The target is a metallopeptidase family protein from Bacillota, possibly a single domain of it.

Target sequence: MGNLNEKYTIDDVHDMLEEIADTIPDVLFEDLQGGIVLIESAKMHPKSINNNLYINGEYVRNNMYNLIRIYYGSIIKTKGHLPRQQFKDKLEEVLIHEFRHHIEFKCNDFSLIKEDKEYIKKYLERYGK

Starting nanobody, numbered sequentially along the chain: DVQLVESGGGLVQPGGSLRLSCAYSGSGIKFFKFDWYRQAPGKERELVAGIRIPSDGGADSTNYADSVKGRFTISRDSAKNTVYLQMNSLKPEDTAVYYCNAETSRGLISINYWGQGTQVTVSS

Predicted complex (target, then binder):
């Protein structure tokens, strides 16, 4: 029997991430061939000394795919105690952070036209400095 | 609910064979990726073999770790909702807990699931 006492199950987190992803403009998904993957396990940072530095998300580039990984296990261990809206806000922060990496990669590739760059910049300003 | 249940592990002599099964469930769930991983005591979990199921109806593709190429074969039987790992010419270094891993999609976000594992012991 898994962690049935977790405040948020993997299906709960999946549903929250789907709601968040529905708000993301389609242009931000361009060249994200591997999509977004919610992974059941946790991931430890390589420089973790006391098993206390978790990786919640990552942007992965390989020869044929660009993808975003979100680690359910990591997020539950670090944020799983929060009330639902605060937890969802943290999920959003994690996902948007990884999209920012994807956009930075796309901008350096010179494949984006000026109009797309301006739109993306304005969109990301909504989520912080 | 998605569930992955591994079976077919056991004790076998070097040079022997085993076939692992991963039975999967999930009404209305489309699986596009299955992997077998293994973890020996005190070591990190490592990829052994994978199978990818193209959404366009093309042929499945497979991949293998160098250490098992030519000895292990991953396959599936969708009518039985089962993925197999045929392990031939087994060696003591193949001793590990073997895990099934699957990836599904429902909307924009895929979910990656783990089975509970089955023990394989290769011992003389």
């Amino acid at each position: 029997m898994g962690n049935l006492n977790e405040k948020y199950t993997i299906d709960d987190v999946h549903d929250m991430l789907e709601e968040i992803a529905d708000t993301i403009p389609d242009v931000l998904f361009e060249d994200l061939q591997g999509g977004i993957v919610l992974i059941e396990s946790a991931k430890m940072h390589p420089k973790s000394i006391n098993n206390n530095l978790y990786i919640n998300g990552e942007y992965v580039r390989n020869n044929m795919y660009n993808l975003i990984r979100i680690y359910y296990g990591s997020i539950i261990k670090t944020k799983g105690h929060l009330p639902r809206q605060q937890f969802k806000d943290k999920l959003e922060e994690v996902l948007i952070h990884e999209f920012r990496h994807h956009i930075e990669f796309k901008c350096n590739d010179f494949s984006l036209i000026k109009e797309d760059k301006e739109y993306i910049k304005k969109y990301l300003e909504r989520y912080g400095k | 609910d998605v569930q992955l249940v591994e079976s077919g592990g056991g004790l076998v002599q070097p040079g022997g064979s085993l076939r692992l099964s991963c039975a999967y469930s999930g009404s209305g769930i489309k699986f596009f990726k299955f992997d077998w991983y293994r973890q020996a005591p005190g070591k990190e979990r490592e990829l052994v073999a994978g199978i990818r199921i193209p959404s366009d109806g093309g042929a499945d593709s497979t991949n293998y770790a160098d250490s098992v190429k030519g000895r292990f074969t991953i396959s599936r039987d969708s009518a039985k909702n089962t993925v197999y790992l045929q392990m031939n010419s087994l060696k003591p270094e193949d001793t590990a807990v073997y895990y099934c891993n699957a990836e599904t999609s429902r909307g924009l976000i895929s979910i990656n699931y783990w089975g509970q594992g089955t023990q394989v012991t290769v011992s003389s």

All structures and binding changes described here are computational predictions, not measurements.

P54N and N112V together, when compared with the starting nanobody, produce looser predicted binding. The first replaces a rigid proline in CDR2, and the second exchanges a polar amide in CDR3 for a branched hydrophobic group. Neither design can be placed reliably on the target, so the loss cannot be traced to a contact or to either mutation. The starting nanobody remains the parent sequence, the best design so far and the basis of the next variant.

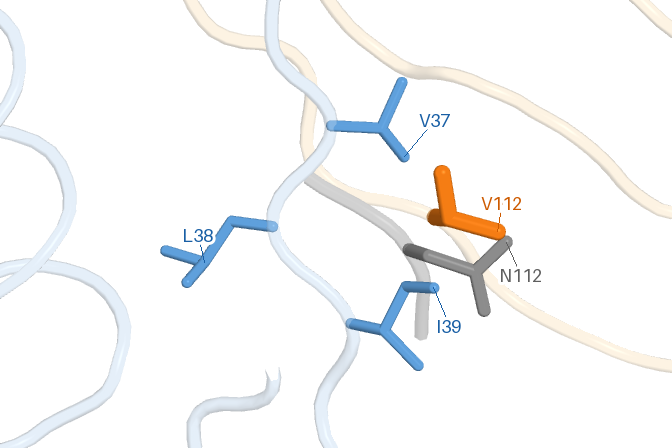
N112V near target Val37, Leu38 and Ile39, with the old side chain in gray, the new one in orange and target residues in blue. Each close-up shows one of several predicted models, with close polar atoms joined by dashes; the description keeps to bonds found in a majority of the models.

Introducing R106H is expected to lower binding to the target. This CDR3 mutation trades a long, positively charged side chain for a shorter, mostly neutral ring. The charge may matter, but with the binding mode uncertain before and after, no contact supports that reading. Arg106 is kept.

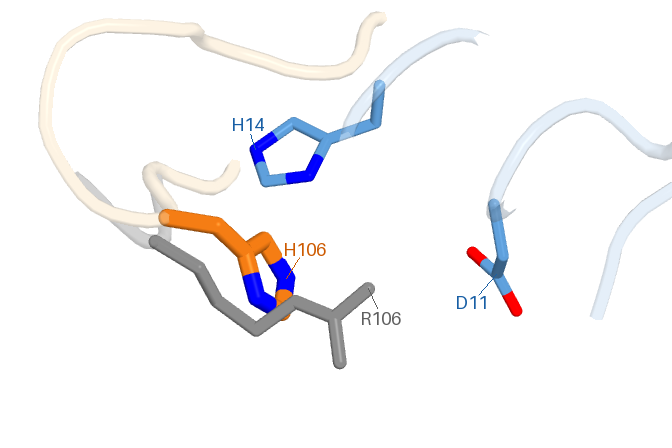
R106H near target Asp11 and His14.

Per the model, binding after N112I moves downward relative to the parent sequence. The placement is again unresolved and offers no explanation. This time, however, the mutation stands alone, which shows that a branched hydrophobic residue here can be unfavorable without any change in CDR2. Asn112 stays.

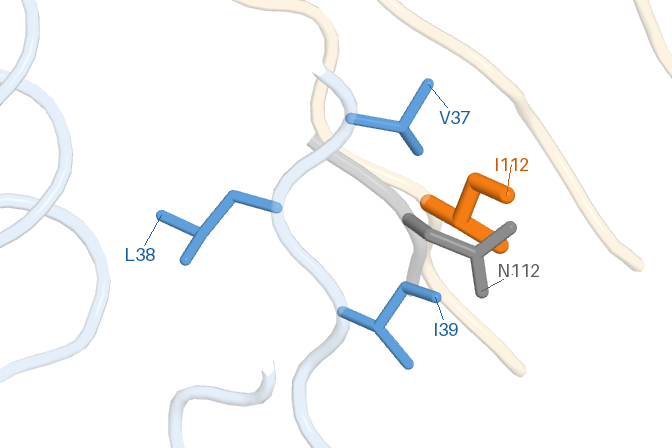
N112I near target Val37, Leu38 and Ile39.

The S110F change seems to hurt predicted binding. A large aromatic ring replaces a small hydroxyl group in CDR3, yet the added hydrophobic surface does not settle the nanobody on the target. There are no dependable contacts to interpret, and the mutation is dropped.

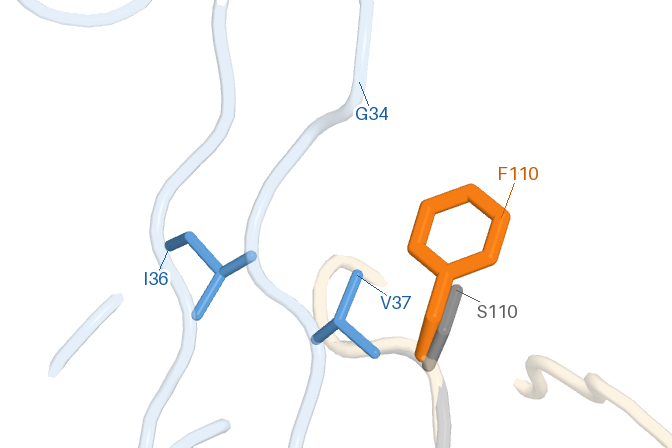
S110F near target Gly34, Ile36 and Val37.

I109F, at the neighboring CDR3 position, produces looser modelled binding than the parent sequence. The side chain remains hydrophobic but becomes larger and flatter. Since neither design has a well-defined orientation on the target, the structural cause is unknown, and Ile109 is retained.

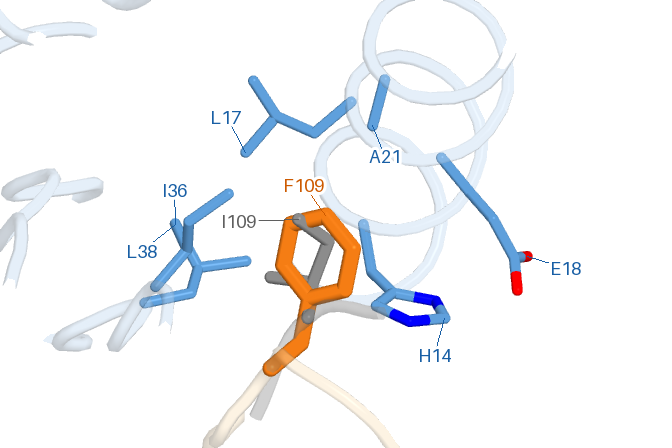
I109F near target His14, Leu17, Glu18, Ala21, Ile36 and Leu38.

Introducing L108K is predicted to raise binding to the target, and a well-defined complex now emerges. Whereas Leu108 had no contacts that could be assigned with confidence, the binder's Lys108 forms a salt bridge with target Asp22, rests against Ala21 and makes a backbone hydrogen bond to Glu18. Lysine appears to suit this helical surface because its hydrocarbon stem can cover the alanine while its charged tip reaches an acid, something leucine cannot do. This variant becomes the parent sequence.

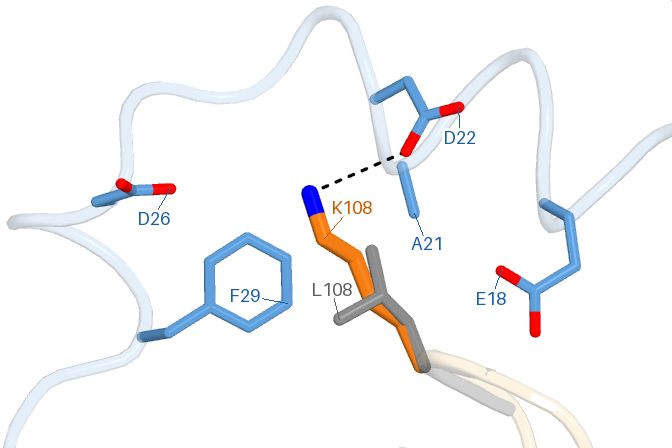
L108K near target Glu18, Ala21, Asp22, Asp26 and Phe29.

According to the model, binding after I109V moves neither up nor down to any clear degree. The binder's Ile109 lies against target His14, Leu17 and Glu18 in the helix and Ile36 in a strand, with backbone hydrogen bonds to His14 and Glu18. Valine preserves all of these, suggesting that the extra carbon of isoleucine contributes little. With no gain, the parent sequence keeps Ile109.

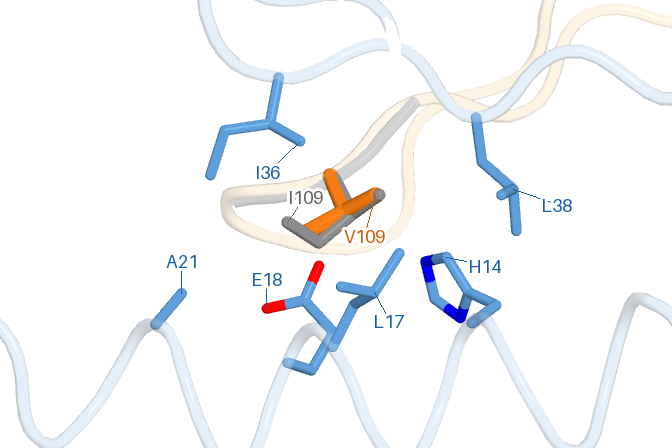
I109V near target His14, Leu17, Glu18, Ala21, Ile36 and Leu38.

The paired R106N and G107V changes seem to hurt predicted binding severely. In the parent sequence, Arg106 forms a salt bridge with target Asp11 and both packs against and hydrogen-bonds to His14, while Gly107 only grazes Glu18. The variant no longer has a reliable placement. Asparagine lacks arginine's charge and reach, and valine restricts a backbone that glycine leaves flexible. Either could be responsible, and both are discarded.

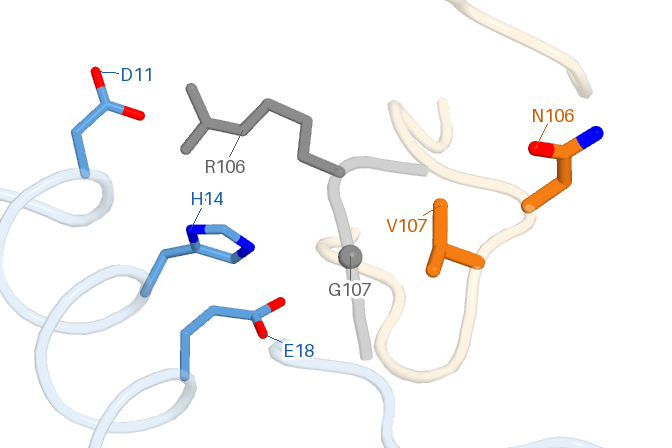
R106N and G107V, laid onto the earlier design's pose, near target Asp11, His14 and Glu18.

R106S with G107Y, when compared with the parent sequence, produces looser predicted binding. Serine cannot reproduce the salt bridge from the binder's Arg106 to target Asp11, and tyrosine adds a bulky ring where glycine scarcely meets Glu18. The binding mode again becomes uncertain. Both double variants remove Arg106, a plausible common cause, although neither separates that loss from the change at position 107. The parent sequence stands.

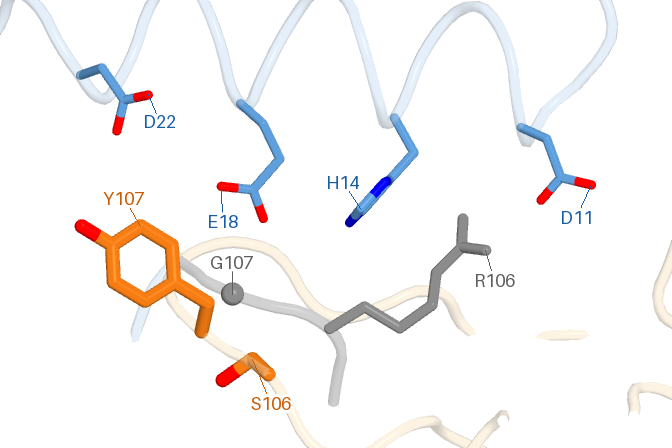
R106S and G107Y, laid onto the earlier design's pose, near target Asp11, His14, Glu18 and Asp22.

Introducing S105K and S110D together is expected to raise binding to the target. Position 105 has no persistent target contact as either serine or lysine. Like the serine before it, Asp110 packs against target Val37 and pairs its backbone with those of Ile36 and Leu38, as neighboring strands do in a sheet. The differences lie elsewhere: the binder's framework residue Trp114 gains a hydrogen bond to target Ser41, while Arg106 loses one to His14 and Ile111 loses contact with Leu38. A small shift in how CDR3 sits may underlie the gain, but neither mutation can be credited alone. Both enter the parent sequence.

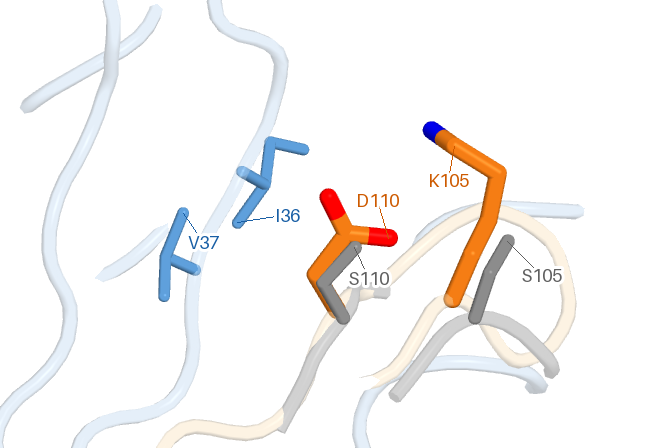
S110D and S105K, with target Ile36 and Val37.

Per the model, binding after D110G moves downward. Glycine keeps the backbone pairing with target Ile36 and Leu38 but has no side chain to lay against Val37. The binder's Trp114 also loses its hydrogen bonds to Glu40 and Ser41, and Arg106 switches its salt bridge from Asp11 to Asp15 while regaining a hydrogen bond to His14. Glycine's flexibility may loosen the paired segment, with effects reaching well along the chain. Asp110 is kept.

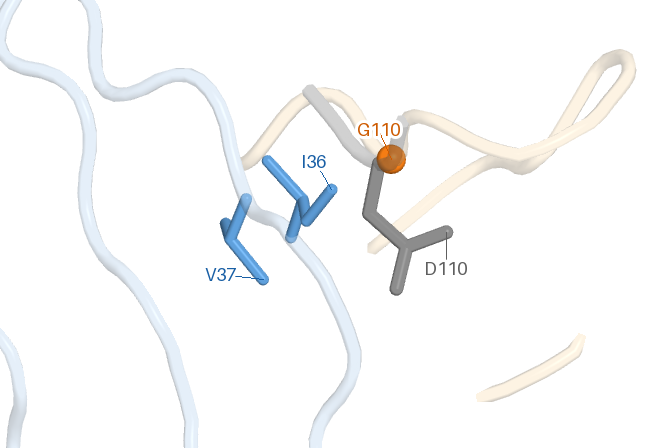
D110G near target Ile36 and Val37.

The K108H change appears to hurt modelled binding badly. The binder's Lys108 supplies a salt bridge to target Asp22, packing on Ala21 and a backbone hydrogen bond to Glu18, whereas the histidine variant cannot be positioned with confidence. Histidine is shorter and largely uncharged at neutral pH. Together with the earlier leucine, it suggests that this position needs a positive charge on a long stem, and Lys108 stays.

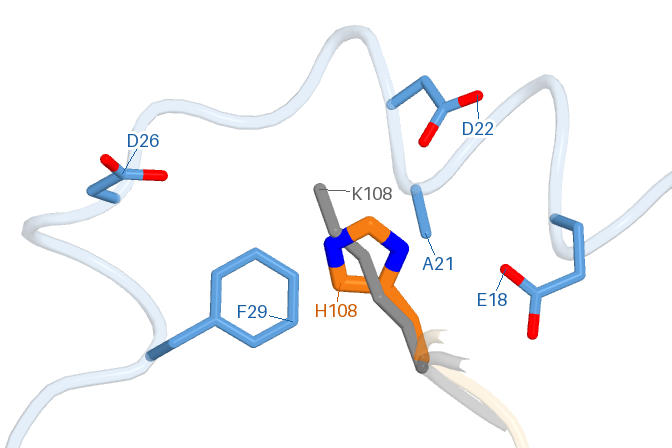
K108H near target Glu18, Ala21, Asp22, Asp26 and Phe29.

I111F produces much looser predicted binding than the parent sequence. The binder's Ile111 sits against Ile10 and His14 on the target helix, and with phenylalanine the complex is no longer well defined. The likely reason is that a rigid ring does not fit the space occupied by the compact, branched side chain. The mutation is not carried forward.

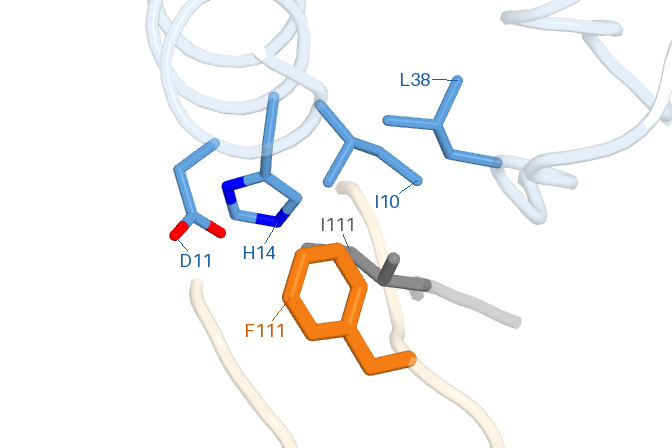
I111F near target Ile10, Asp11, His14 and Leu38.

Introducing E103S is predicted to lower binding to the target. Glu103, in the binder's CDR3, packs against target Val37, while serine makes no lasting contact. Removing an acid might be expected to help against so acidic a target, but here the side chain's length seems to count for more, probably because its methylene groups cover the valine. Glu103 is retained.

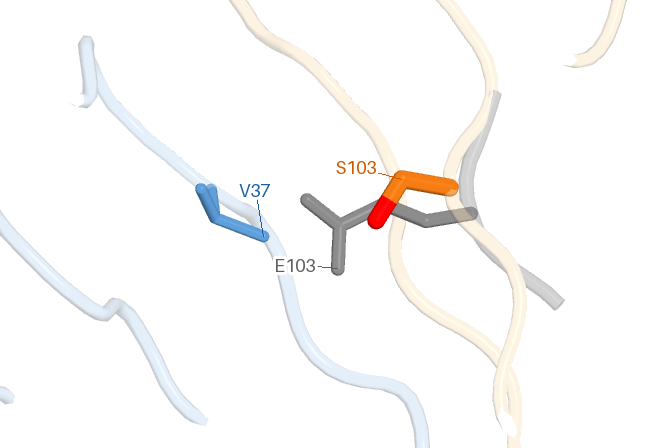
E103S near target Val37.

In the model, binding after I109F, now made in the current parent sequence, moves sharply downward. The binder's Ile109 nestles among target His14, Leu17, Glu18 and Ile36 and hydrogen-bonds to the helix through its backbone, but the phenylalanine variant has no dependable placement. Since valine is tolerated and phenylalanine is unfavorable in both backgrounds, the space between helix and strand appears to have a size limit. Ile109 remains.

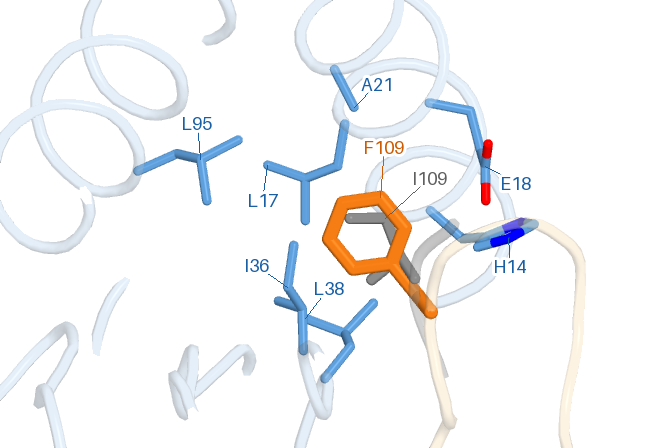
I109F near target His14, Leu17, Glu18, Ala21, Ile36, Leu38 and Leu95.

The D110L change seems to hurt predicted binding. Leucine keeps the aspartate's backbone pairing with target Ile36 and Leu38 and its contact with Val37, but the binder's Glu103 no longer packs on that valine. The bulkier side chain may crowd the glutamate out. Given the earlier phenylalanine and glycine results, a small polar side chain appears to suit this position best, and Asp110 stays.

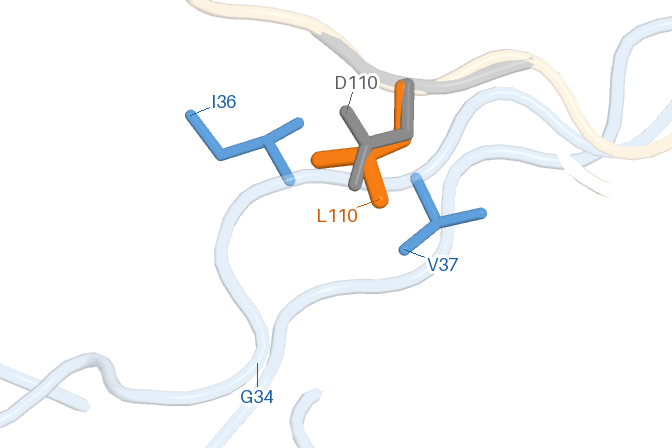
D110L near target Gly34, Ile36 and Val37.

G107R, when compared with the parent sequence, produces much tighter predicted binding. Where glycine only brushes target Glu18, the binder's Arg107 lies along it and forms salt bridges with both Glu18 and Asp22. These acids are one helical turn apart, a spacing that a guanidinium group can span. The new interactions apparently outweigh several losses: Arg106 gives up its salt bridge to Asp11 and its backbone hydrogen bond to His14, and Asp110 no longer touches Val37. Position 107 can evidently hold a large residue, so size alone is unlikely to explain the earlier valine and tyrosine variants. This variant becomes the parent sequence.

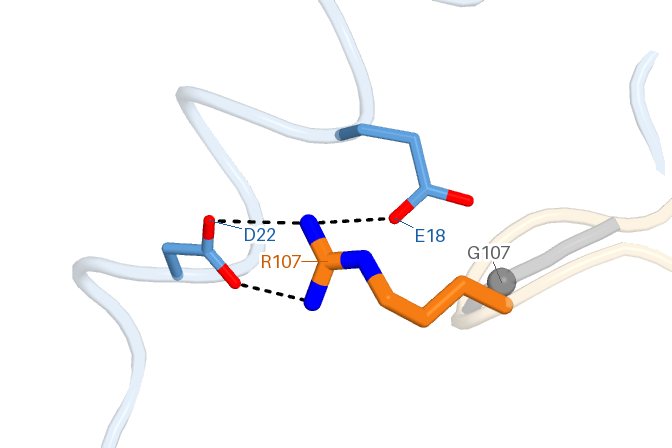
G107R near target Glu18 and Asp22.

Introducing R106K is expected to lower binding to the target greatly. Both arginine and lysine pack against target His14, and both are positively charged, so the contacts do not explain the loss. Arginine's flat guanidinium group may lie better against the histidine ring or help shape the loop, but this is conjecture. Arg106 is kept.

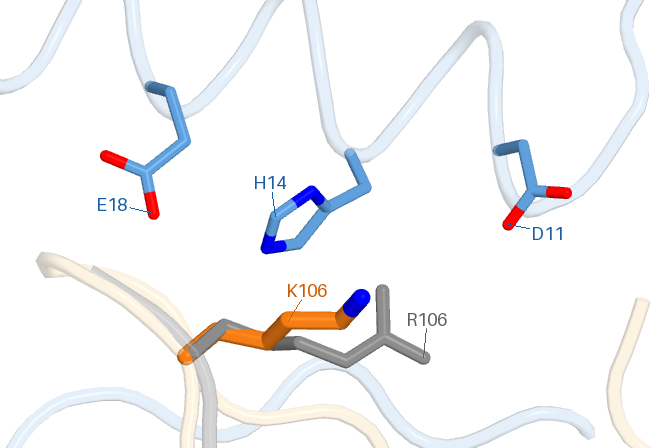
R106K near target Asp11, His14 and Glu18.

The best design overall carries S105K, G107R, L108K and S110D, all in CDR3. Its predicted binding is far stronger than that of the starting nanobody, and its modelled interface is well defined.

Final sequence: DVQLVESGGGLVQPGGSLRLSCAYSGSGIKFFKFDWYRQAPGKERELVAGIRIPSDGGADSTNYADSVKGRFTISRDSAKNTVYLQMNSLKPEDTAVYYCNAETKRRKIDINYWGQGTQVTVSS

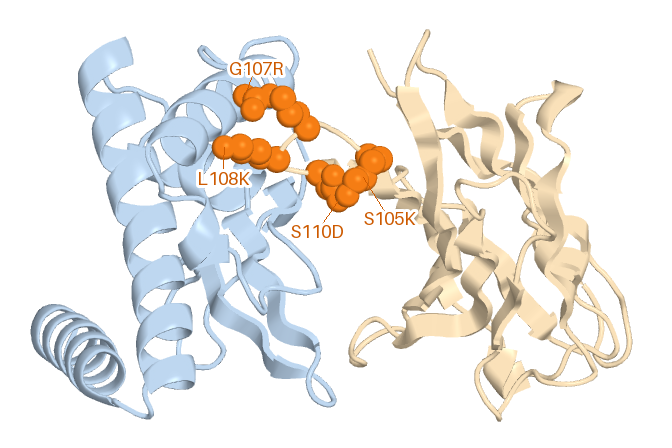
The whole final complex, with the target in pale blue, the binder in pale orange and the side chains that differ from the start as orange spheres.

The predictions favor a CDR3 that engages the target's acidic helical surface and its neighboring strand together. Long, positively charged side chains at binder positions 107 and 108 give the clearest gains: in the final complex, Arg107 pairs with target Glu18 and Asp22, while Lys108 covers Ala21 and pairs with Asp22 and Asp26. Position 106, against target His14, favors arginine specifically, since even lysine is a poor substitute.

Between helix and strand, the predictions favor compact, branched hydrophobic residues: isoleucine or valine at binder position 109, against target His14, Leu17, Glu18 and Ile36, and isoleucine at 111, against Ile10 and His14. Along the strand, the binder's Asp110 and Asn112 pair their backbones with target Ile36, Leu38 and Glu40, and both positions appear to prefer small polar side chains. Glu103 supplies the reach to cover target Val37. Tyr113 against target Ile10 and Trp114 bonded to Glu40 and Ser41 complete the interface, though neither is varied here, nor is the binder's Asp1, which lies close to the like-charged target Asp11.

The predictions disfavor phenylalanine at binder positions 109 to 111, glycine or leucine at 110, isoleucine at 112, shortening the side chain at 103, and removing the charge at 108. Added hydrophobic bulk does not improve modelled binding in any of these variants, whereas positive charge placed within reach of the target's Glu18 and Asp22 does.